The surface this binder covers is mostly helical, with a short loop that carries a glycine and a histidine. It is a mixed patch: arginines, glutamines, serines and an aspartate surround a few small greasy spots of isoleucine, valine and alanine. It belongs to an ISAzo13 family transposase from Actinomycetes, and the sequence used here may be one domain of the protein. Transposases are enzymes that move segments of DNA.

The binder is a 93-residue minibinder. Everything below, structures and outcomes alike, comes from a computer model; the effects are plausible but have not been tested in the lab.

Target sequence: MAIGADVESSLRAKFEAVLPHLDERSARLVLAGEARALGHGGIAAVARASGASRSRVQQGVAELDSGEKPLGRVRRTGGGRKPGR
Starting binder sequence: SESLREIFPEMVRVPYLDGDDDDEEWAEERDYLAYEYMEIRRNGLSRKLFDEIEKRVRAIRELRKKSKSPALERYEELAVKFRDELREILAAQ

Computed backbone of the complex, before any changes:
């Protein structure tokens, strides 16, 4: 059921190249985006590949959703809350 | 769905227990619920997905019975709220 070692190794290489260039919030969002794309087991795999705690990755998951609450859905749905409120 | 967006961040803030085999079981159940949350956000809620969530909440409640950890108690409370909100969402579909 676990994500394969090849996928985890590919993620590790990506994270080693990219994460040092990101601020903390952006890093959490990248981690969460990768975990979401992997599906079941993705949070644990991303944590192993990045060295981040599971808690840190899940914080990114919550932030992906929170960042879309007023911003991402407003532009697409046409009826949402204005950005910033 | 707004209630879910309030509940899930609270669940994330609950600290993990220091490690042993029971702590790993709890960590896996938390990861599973986070995955289920992501699935709901991407694909919506189905009866099948809700049934899986009920299984996860039941597993968390069983882990809580074996522990006196305030963190696990808080997480169980939030997980039950999460499940209850989903039940209401499902009923409205």
């Amino acid at each position: 059921m676990a994500i394969g070692a090849d996928v985890e190794s590919s993620l590790r290489a990506k994270f080693e190249a990219v994460l040092p260039h990101l601020d903390e919030r952006s890093a959490r969002l990248v981690l969460a985006g990768e975990a979401r794309a992997l599906g079941h087991g993705g949070i644990a795999a991303v944590a192993r590949a990045s060295g981040a705690s599971r808690s840190r990755v899940q914080q990114g998951v919550a932030e992906l959703d929170s960042g879309e609450k007023p911003l991402g859905r407003v532009r697409r749905t046409g009826g949402g809350r204005k950005p910033g409120r | 769905s707004e209630s879910l967006r309030e509940i899930f961040p609270e669940m994330v803030r609950v600290p993990y227990l220091d490690g042993d085999d029971d702590d790993e079981e709890w960590a896996e159940e938390r990861d599973y619920l986070a995955y289920e949350y992501m699935e709901i956000r991407r694909n919506g809620l189905s009866r099948k997905l809700f049934d899986e969530i009920e299984k996860r909440v039941r597993a968390i409640r069983e882990l809580r019975k074996k522990s006196k950890s305030p963190a696990l108690e808080r997480y169980e409370e939030l997980a039950v709220k999460f499940r209850d909100e989903l039940r209401e969402i499902l009923a409205a579909q």

In the starting model, the binder's first two helices do the work. Phe8 sits on the target's Val61 and Ala62, and Val12 on Gln58 and Gln59. Tyr16, Glu24, Ala27 and Asp31 gather around Arg54. Tyr32 and Tyr35 cover His40, Met38 lies over Arg36 and Val61, and Arg5 and Arg41 pair with Asp65.

Each step changes the best design so far, called the template. A variant predicted to be better becomes the new template; otherwise the template stays.

### Step 1: E2K, V12I and E28V

Does the variant with E2K, V12I and E28V hold on to the target more tightly? In the template, Glu2 has no lasting contact with the target, Val12 lies against Gln58 and Gln59, and Glu28 only grazes Arg54.

Prediction: Seemingly not; its grip loosens. The model finds no trustworthy placement for the variant, so there are no new contacts to read. One possible factor is that E28V removes a negative charge near the target's Arg54, but the three substitutions can't be separated. The template stays.

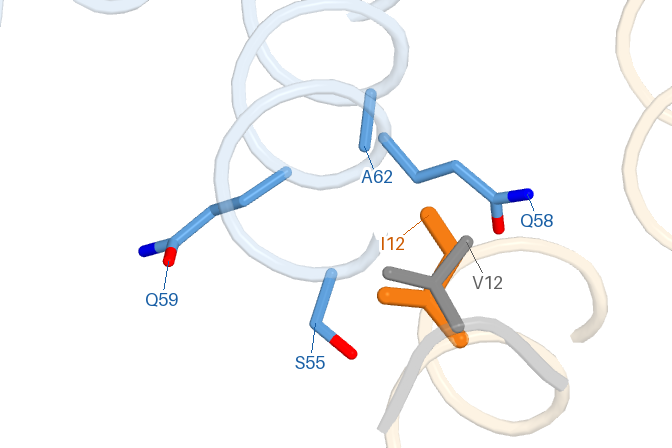
V12I in close-up, with the old side chain in gray, the new one in orange and the target's Ser55, Gln58, Gln59 and Ala62 in blue. The close-ups each come from a single predicted structure, whose polar contacts are dashed; a bond that most other predictions lack is treated as absent in the text.

### Step 2: R30K and E76L

Any binding penalty from R30K plus E76L? Arg30, on helix 2, grazes the target's Gln58. Glu76, on helix 4, touches nothing on the target.

Prediction: None; it's a bonus, and the variant becomes the template. Lys30 now hydrogen-bonds to Gln58 through its own backbone, while its side chain rests on the same residue. Lysine's slim, flexible chain may suit that spot. Leu76 still makes no target contact, and Val12 loses its touch on Gln59. How much each substitution contributes is unknown.

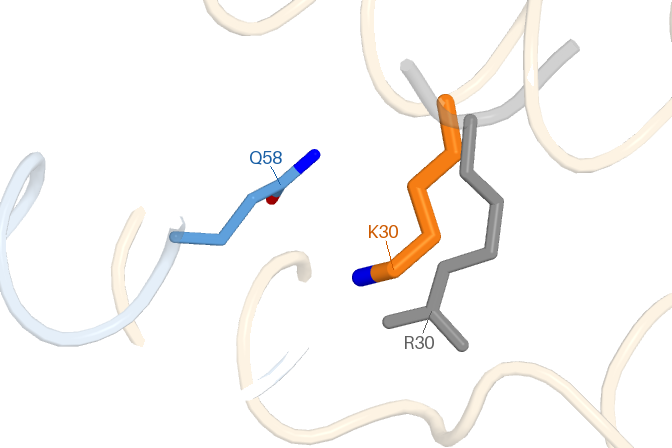
R30K in close-up, beside the target's Gln58.

### Step 3: V12Q and D31K

Does V12Q together with D31K strengthen how the binder holds onto the target? Val12 rests on Gln58. Asp31 does more: it touches Ile43, forms a salt bridge with Arg54 and hydrogen-bonds to Gln58.

Prediction: No, binding gets much weaker. The variant has no reliable modelled placement. A likely reason is charge: Lys31 would put a positive group where the target already has Arg54, turning attraction into repulsion. The part played by V12Q is unresolved, and the template stays.

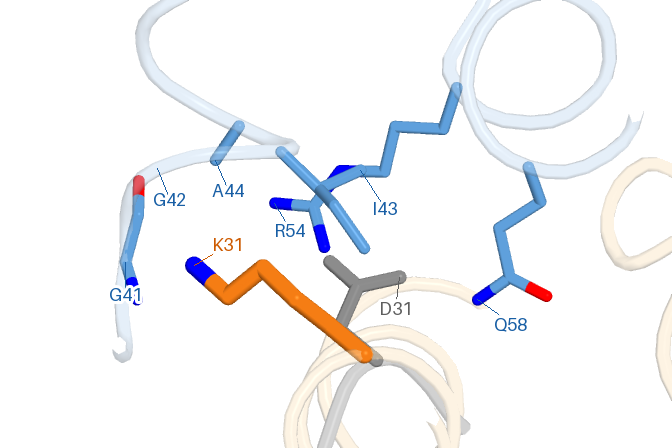
D31K, laid onto the earlier design's pose, near the target's Ile43, Arg54 and Gln58.

### Step 4: F8M and A27L

Will the target be bound less tightly after F8M and A27L? Phe8 covers Val61 and Ala62 with its aromatic ring. Ala27 is a small residue sitting directly against Arg54.

Prediction: Yes, far less tightly. Again the model cannot place the variant with confidence. Leucine is bulkier than alanine, so it may crowd the surface around Arg54, though the pair doesn't show which substitution matters more. The template is unchanged.

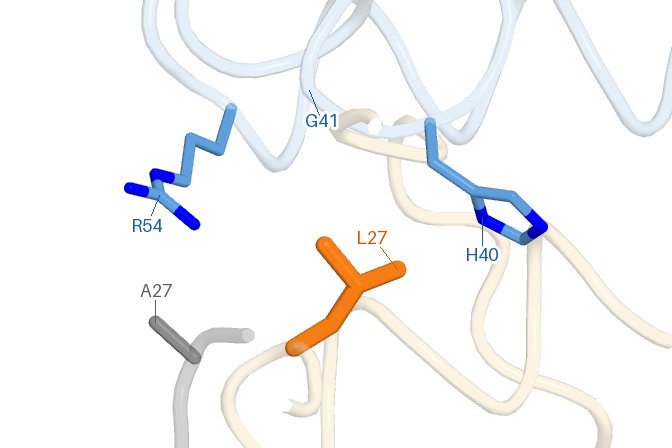
A27L, laid onto the earlier design's pose, near the target's His40, Gly41 and Arg54.

### Step 5: D31G and Y35D

Is the change to D31G and Y35D tolerated without loss of affinity? Asp31 holds its salt bridge with Arg54, its hydrogen bond to Gln58 and its contact with Ile43. Tyr35 lies over Gly39 and His40 in the target's loop.

Prediction: No, much of the affinity is lost, and no dependable pose emerges. Glycine has no side chain, so it can't replace the charge that Asp31 offers Arg54. Y35D also removes an aromatic ring, and the two effects can't be told apart. The template stays.

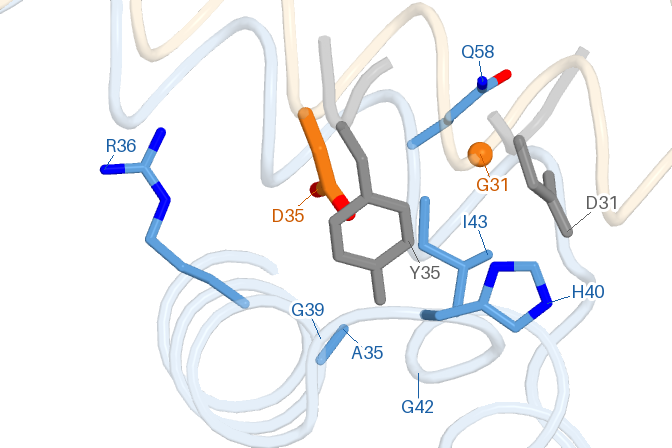
Y35D and D31G in close-up, with the target's Gly39, His40, Ile43 and Gln58 among the residues drawn.

### Step 6: Y16Q, E28Q and G44D

Is the variant with Y16Q, E28Q and G44D a poorer binder of the target than the template? Tyr16 spreads over Arg54 and Ser55 and hydrogen-bonds to Gln58. Glu28 grazes Arg54, and Gly44, in a loop, has no steady target contact.

Prediction: Yes, a far poorer binder, without a credible pose. Glutamine is polar but has no aromatic ring, so it probably can't cover Arg54 and Ser55 as tyrosine does. The other two substitutions may contribute as well. The template carries on unchanged.

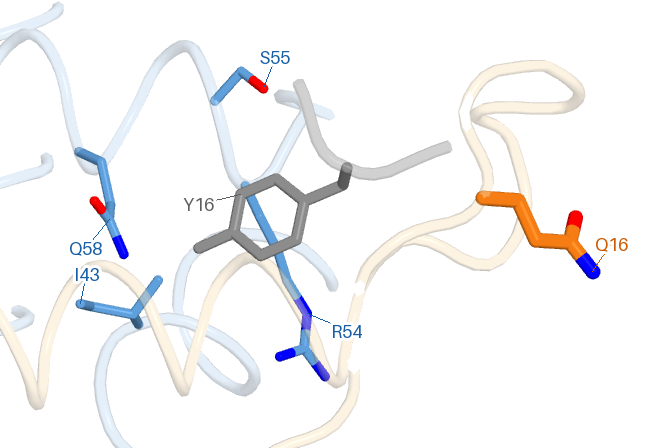
Y16Q, laid onto the earlier design's pose, near the target's Arg54, Ser55 and Gln58.

### Step 7: E24D and Y32F

Does the variant with E24D and Y32F hold on to the target more tightly? Glu24 forms a salt bridge with Arg54, and Tyr32 rests on His40. Both substitutions are conservative: one keeps the charge, the other keeps the ring.

Prediction: Seemingly not; its grip loosens greatly, and the model settles on no clear placement. Aspartate is shorter than glutamate, so it may fall short of Arg54. Whether the lost tyrosine hydroxyl also matters is left open. The template stays.

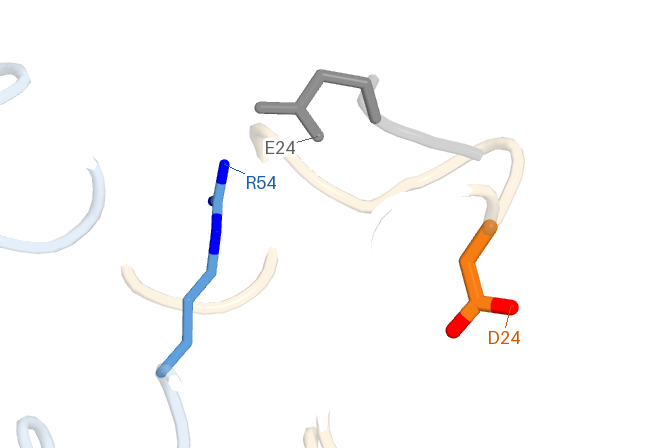
E24D, laid onto the earlier design's pose, beside the target's Arg54.

### Step 8: M38W and R41W

Any binding penalty from M38W and R41W? Met38 lies over Arg36 and Val61. Arg41, also on helix 2, touches Asp65 and forms a salt bridge with it.

Prediction: Yes, a heavy penalty, and no pose to trust. Tryptophan is the bulkiest side chain, and two of them on the same helix may simply not fit against this surface. The template is kept.

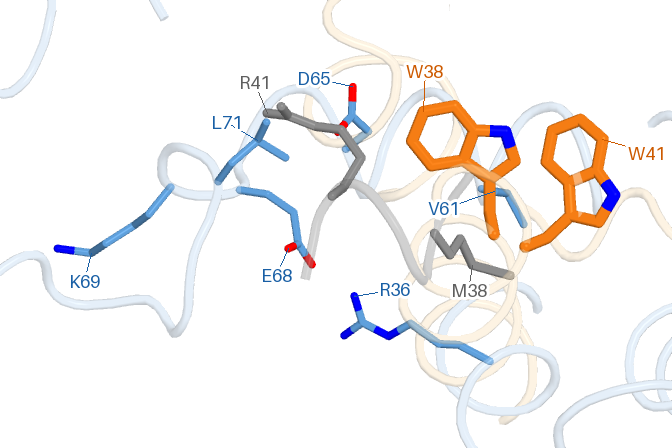
M38W and R41W, laid onto the earlier design's pose, with the target's Arg36, Val61, Asp65 and Glu68 among the residues drawn.

### Step 9: D23A, E36L and L45V

Does the combination of D23A, E36L and L45V strengthen how the binder holds onto the target? Asp23 and Leu45 have no lasting target contact, and Glu36 only skims His40.

Prediction: Yes, it strengthens binding, and this variant is the new template. None of the three new residues has a steady contact with the target; Leu36 even gives up the faint touch on His40. The contacts therefore don't explain the gain, and nothing here says which substitution brings it.

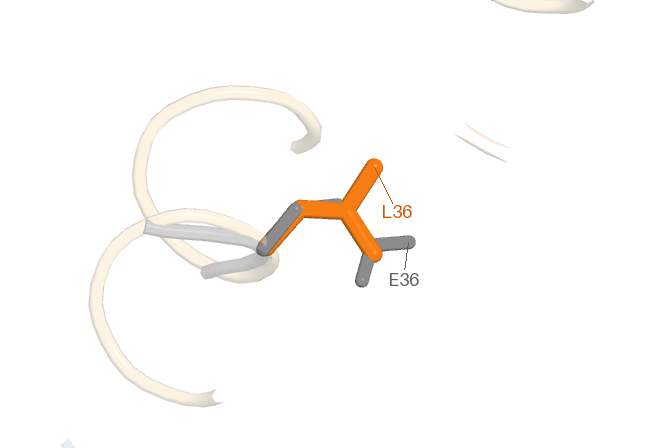
E36L in close-up, with the old binder laid onto the new pose and no target residue near enough to draw.

### Step 10: A27L and Y32I

Will the target be bound less tightly after A27L and Y32I? Ala27 sits against Arg54, and Tyr32 against His40.

Prediction: Yes, far less tightly, and the template stays. This time the pose is clear enough to read. Leu27 still lies against Arg54, but Ile32 only brushes His40. Pro9 gains a contact with Ala62, while Tyr16 loses Arg54, Ser55 and its hydrogen bond to Gln58. The larger Leu27 may be displacing Tyr16 from their shared neighbor, Arg54.

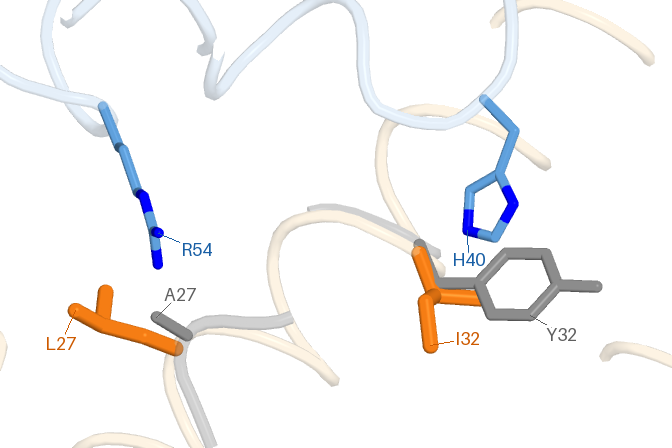
A27L and Y32I in close-up, near the target's His40 and Arg54.

### Step 11: E6D and R41E

Is the change to E6D and R41E tolerated without loss of affinity? Glu6 has no steady target contact. Arg41 pairs with two acidic target residues, Asp65 and Glu68.

Prediction: Yes, tolerated with affinity roughly unchanged, so the template stays. That is surprising, because Glu41 now places a negative charge close to Asp65, and Tyr37 no longer rests on that residue. The contacts suggest a loss that the prediction doesn't show; perhaps the salt bridge adds little overall.

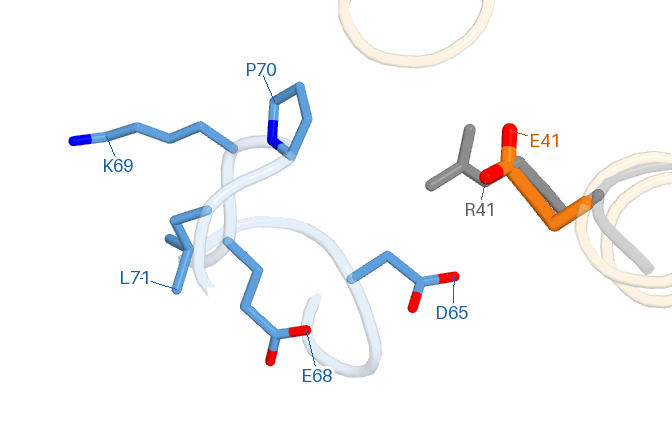
R41E in close-up, with the target's Asp65 and Glu68 among the residues drawn.

### Step 12: K30R, M38L and L76E

Is the variant with K30R, M38L and L76E a poorer binder of the target than the template? Lys30 bonds to Gln58 through its backbone and rests its side chain on it. Met38 covers Arg36 and Val61, and Leu76 has no target contact.

Prediction: Yes, a poorer binder, so the template stays. Arg30 keeps the backbone bond but loses the side-chain contact, while Leu38 keeps both of methionine's partners. Val12 regains Gln59 and Asp31 gains a contact with Arg54, yet neither rescues the variant. Two of these substitutions reverse step 2, which fits the gain predicted there.

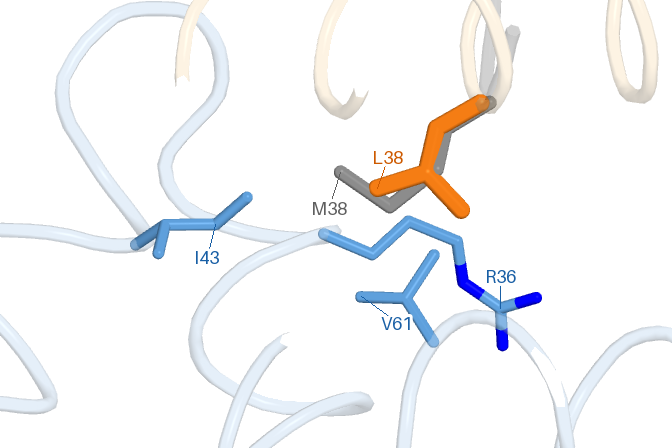
M38L in close-up, near the target's Arg36, Ile43 and Val61.

### Step 13: L72I and E85R

Does the variant with L72I and E85R hold on to the target more tightly? Leu72 and Glu85 both lie on helix 4, and neither has a lasting contact with the target.

Prediction: Seemingly yes, and it becomes the template. Ile72 and Arg85 don't reach the target either, so the contacts offer no explanation. Any benefit is presumably indirect, and it can't be assigned to one of the two.

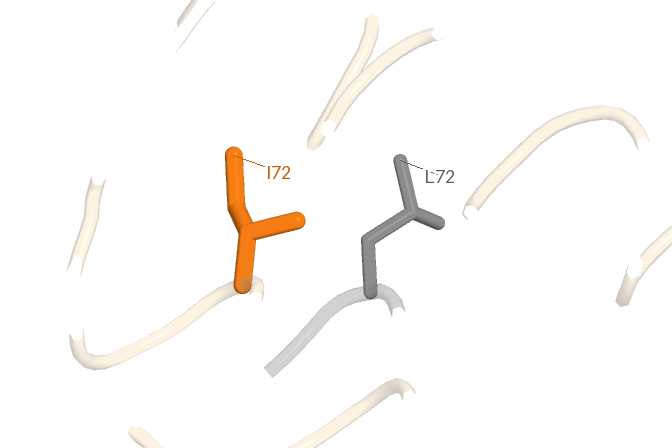
L72I in close-up, with no target residue near enough to draw.

### Step 14: R13E, L17I and V80E

Any binding penalty from R13E, L17I and V80E? Arg13, Leu17 and Val80 all lack steady target contacts.

Prediction: Yes, a severe one, and the template stays. The new residues don't touch the target, but the binder's whole pose shifts and Lys30 loses its side-chain contact with Gln58. V80E swaps a greasy residue for a charged one, which may disturb the binder's own packing, although the other two substitutions could share the blame.

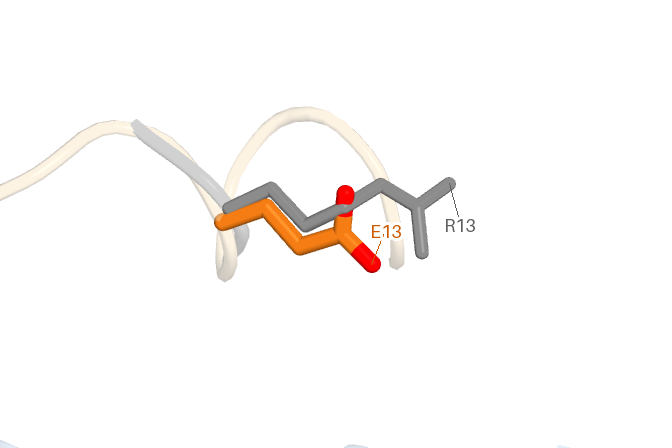
R13E in close-up, with the old binder laid onto the new pose and no target residue near enough to draw.

### Step 15: S46T and K66R

Does S46T with K66R strengthen how the binder holds onto the target? Ser46 is in a loop and Lys66 on helix 3, both without steady target contacts.

Prediction: No, binding stays roughly where it was, and so does the template. Thr46 and Arg66 make no target contact. Arg42 does lose its contact with the target's Arg36, but both carry positive charge, so parting them may cost little.

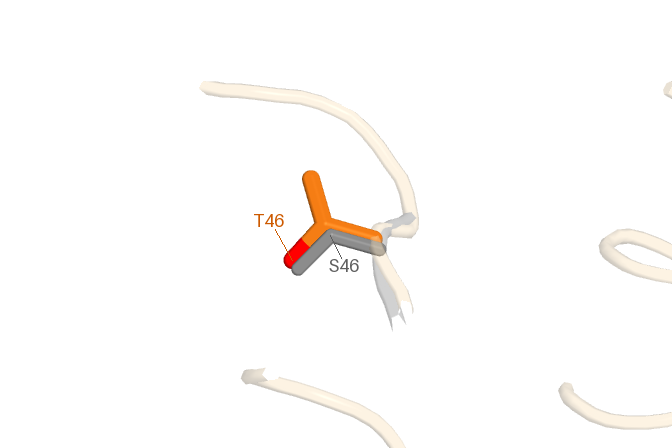
S46T in close-up, with no target residue near enough to draw.

### Step 16: Y16Q, K30Y and Y32K

Will the target be bound less tightly after Y16Q, K30Y and Y32K? Tyr16 covers Arg54 and Ser55 and bonds to Gln58, Lys30 holds Gln58, and Tyr32 rests on His40.

Prediction: Yes, far less tightly, with no convincing pose. Two aromatic residues leave the interface at once, which probably strips cover from Arg54 and His40. The share due to K30Y can't be isolated. The template remains as it was.

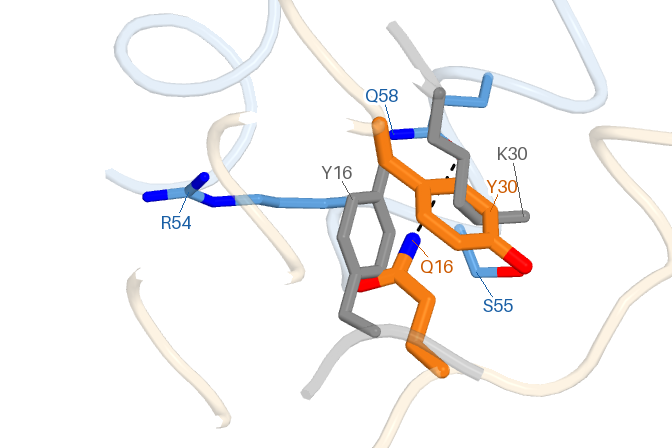
Y16Q and K30Y in close-up, near the target's Arg54, Ser55 and Gln58.

### The final design

The best design is the template set at step 13. It carries R30K, E76L, D23A, E36L, L45V, L72I and E85R, and it is predicted to bind far better than the start.

Final binder sequence: SESLREIFPEMVRVPYLDGDDDAEEWAEEKDYLAYLYMEIRRNGVSRKLFDEIEKRVRAIRELRKKSKSPAIERYLELAVKFRDRLREILAAQ

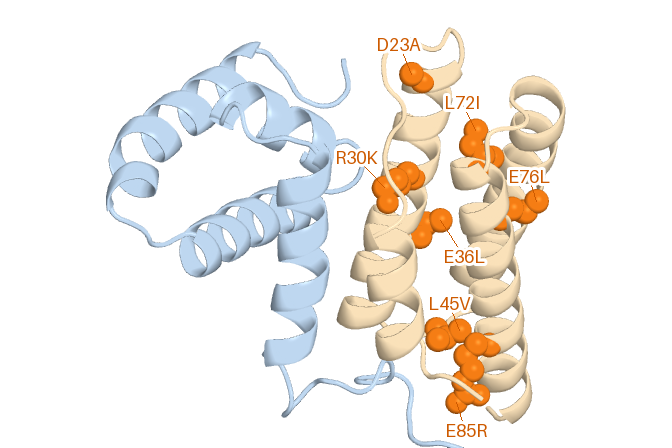
The whole final complex, with the target in pale blue, the binder in pale orange and the side chains that differ from the start as orange spheres.

### What this target wants from a binder

The predictions favor acidic residues facing the target's Arg54: Asp31, which also bonds to Gln58, and Glu24. Swapping Asp31 for lysine or glycine, or shortening Glu24, always came with a large predicted loss, though always alongside another substitution.

They also favor aromatic residues: Tyr16 over Arg54 and Ser55, Tyr32 and Tyr35 over His40, and Phe8 over Val61 and Ala62. No replacement tried at these positions did well, again only in combinations. Position 27 seems to want something small, since both variants with leucine there fell far behind.

Lysine at position 30 looks better than arginine, and Val12 is best left alone. At position 38, leucine keeps methionine's contacts, while tryptophan appears in a variant that fared badly. Arg41 matches acidic Asp65, yet glutamate there made little predicted difference, so that charge pair seems less critical.

Finally, residues away from the target still matter. Some substitutions there came with gains and others with a large loss, and contacts alone don't foretell which.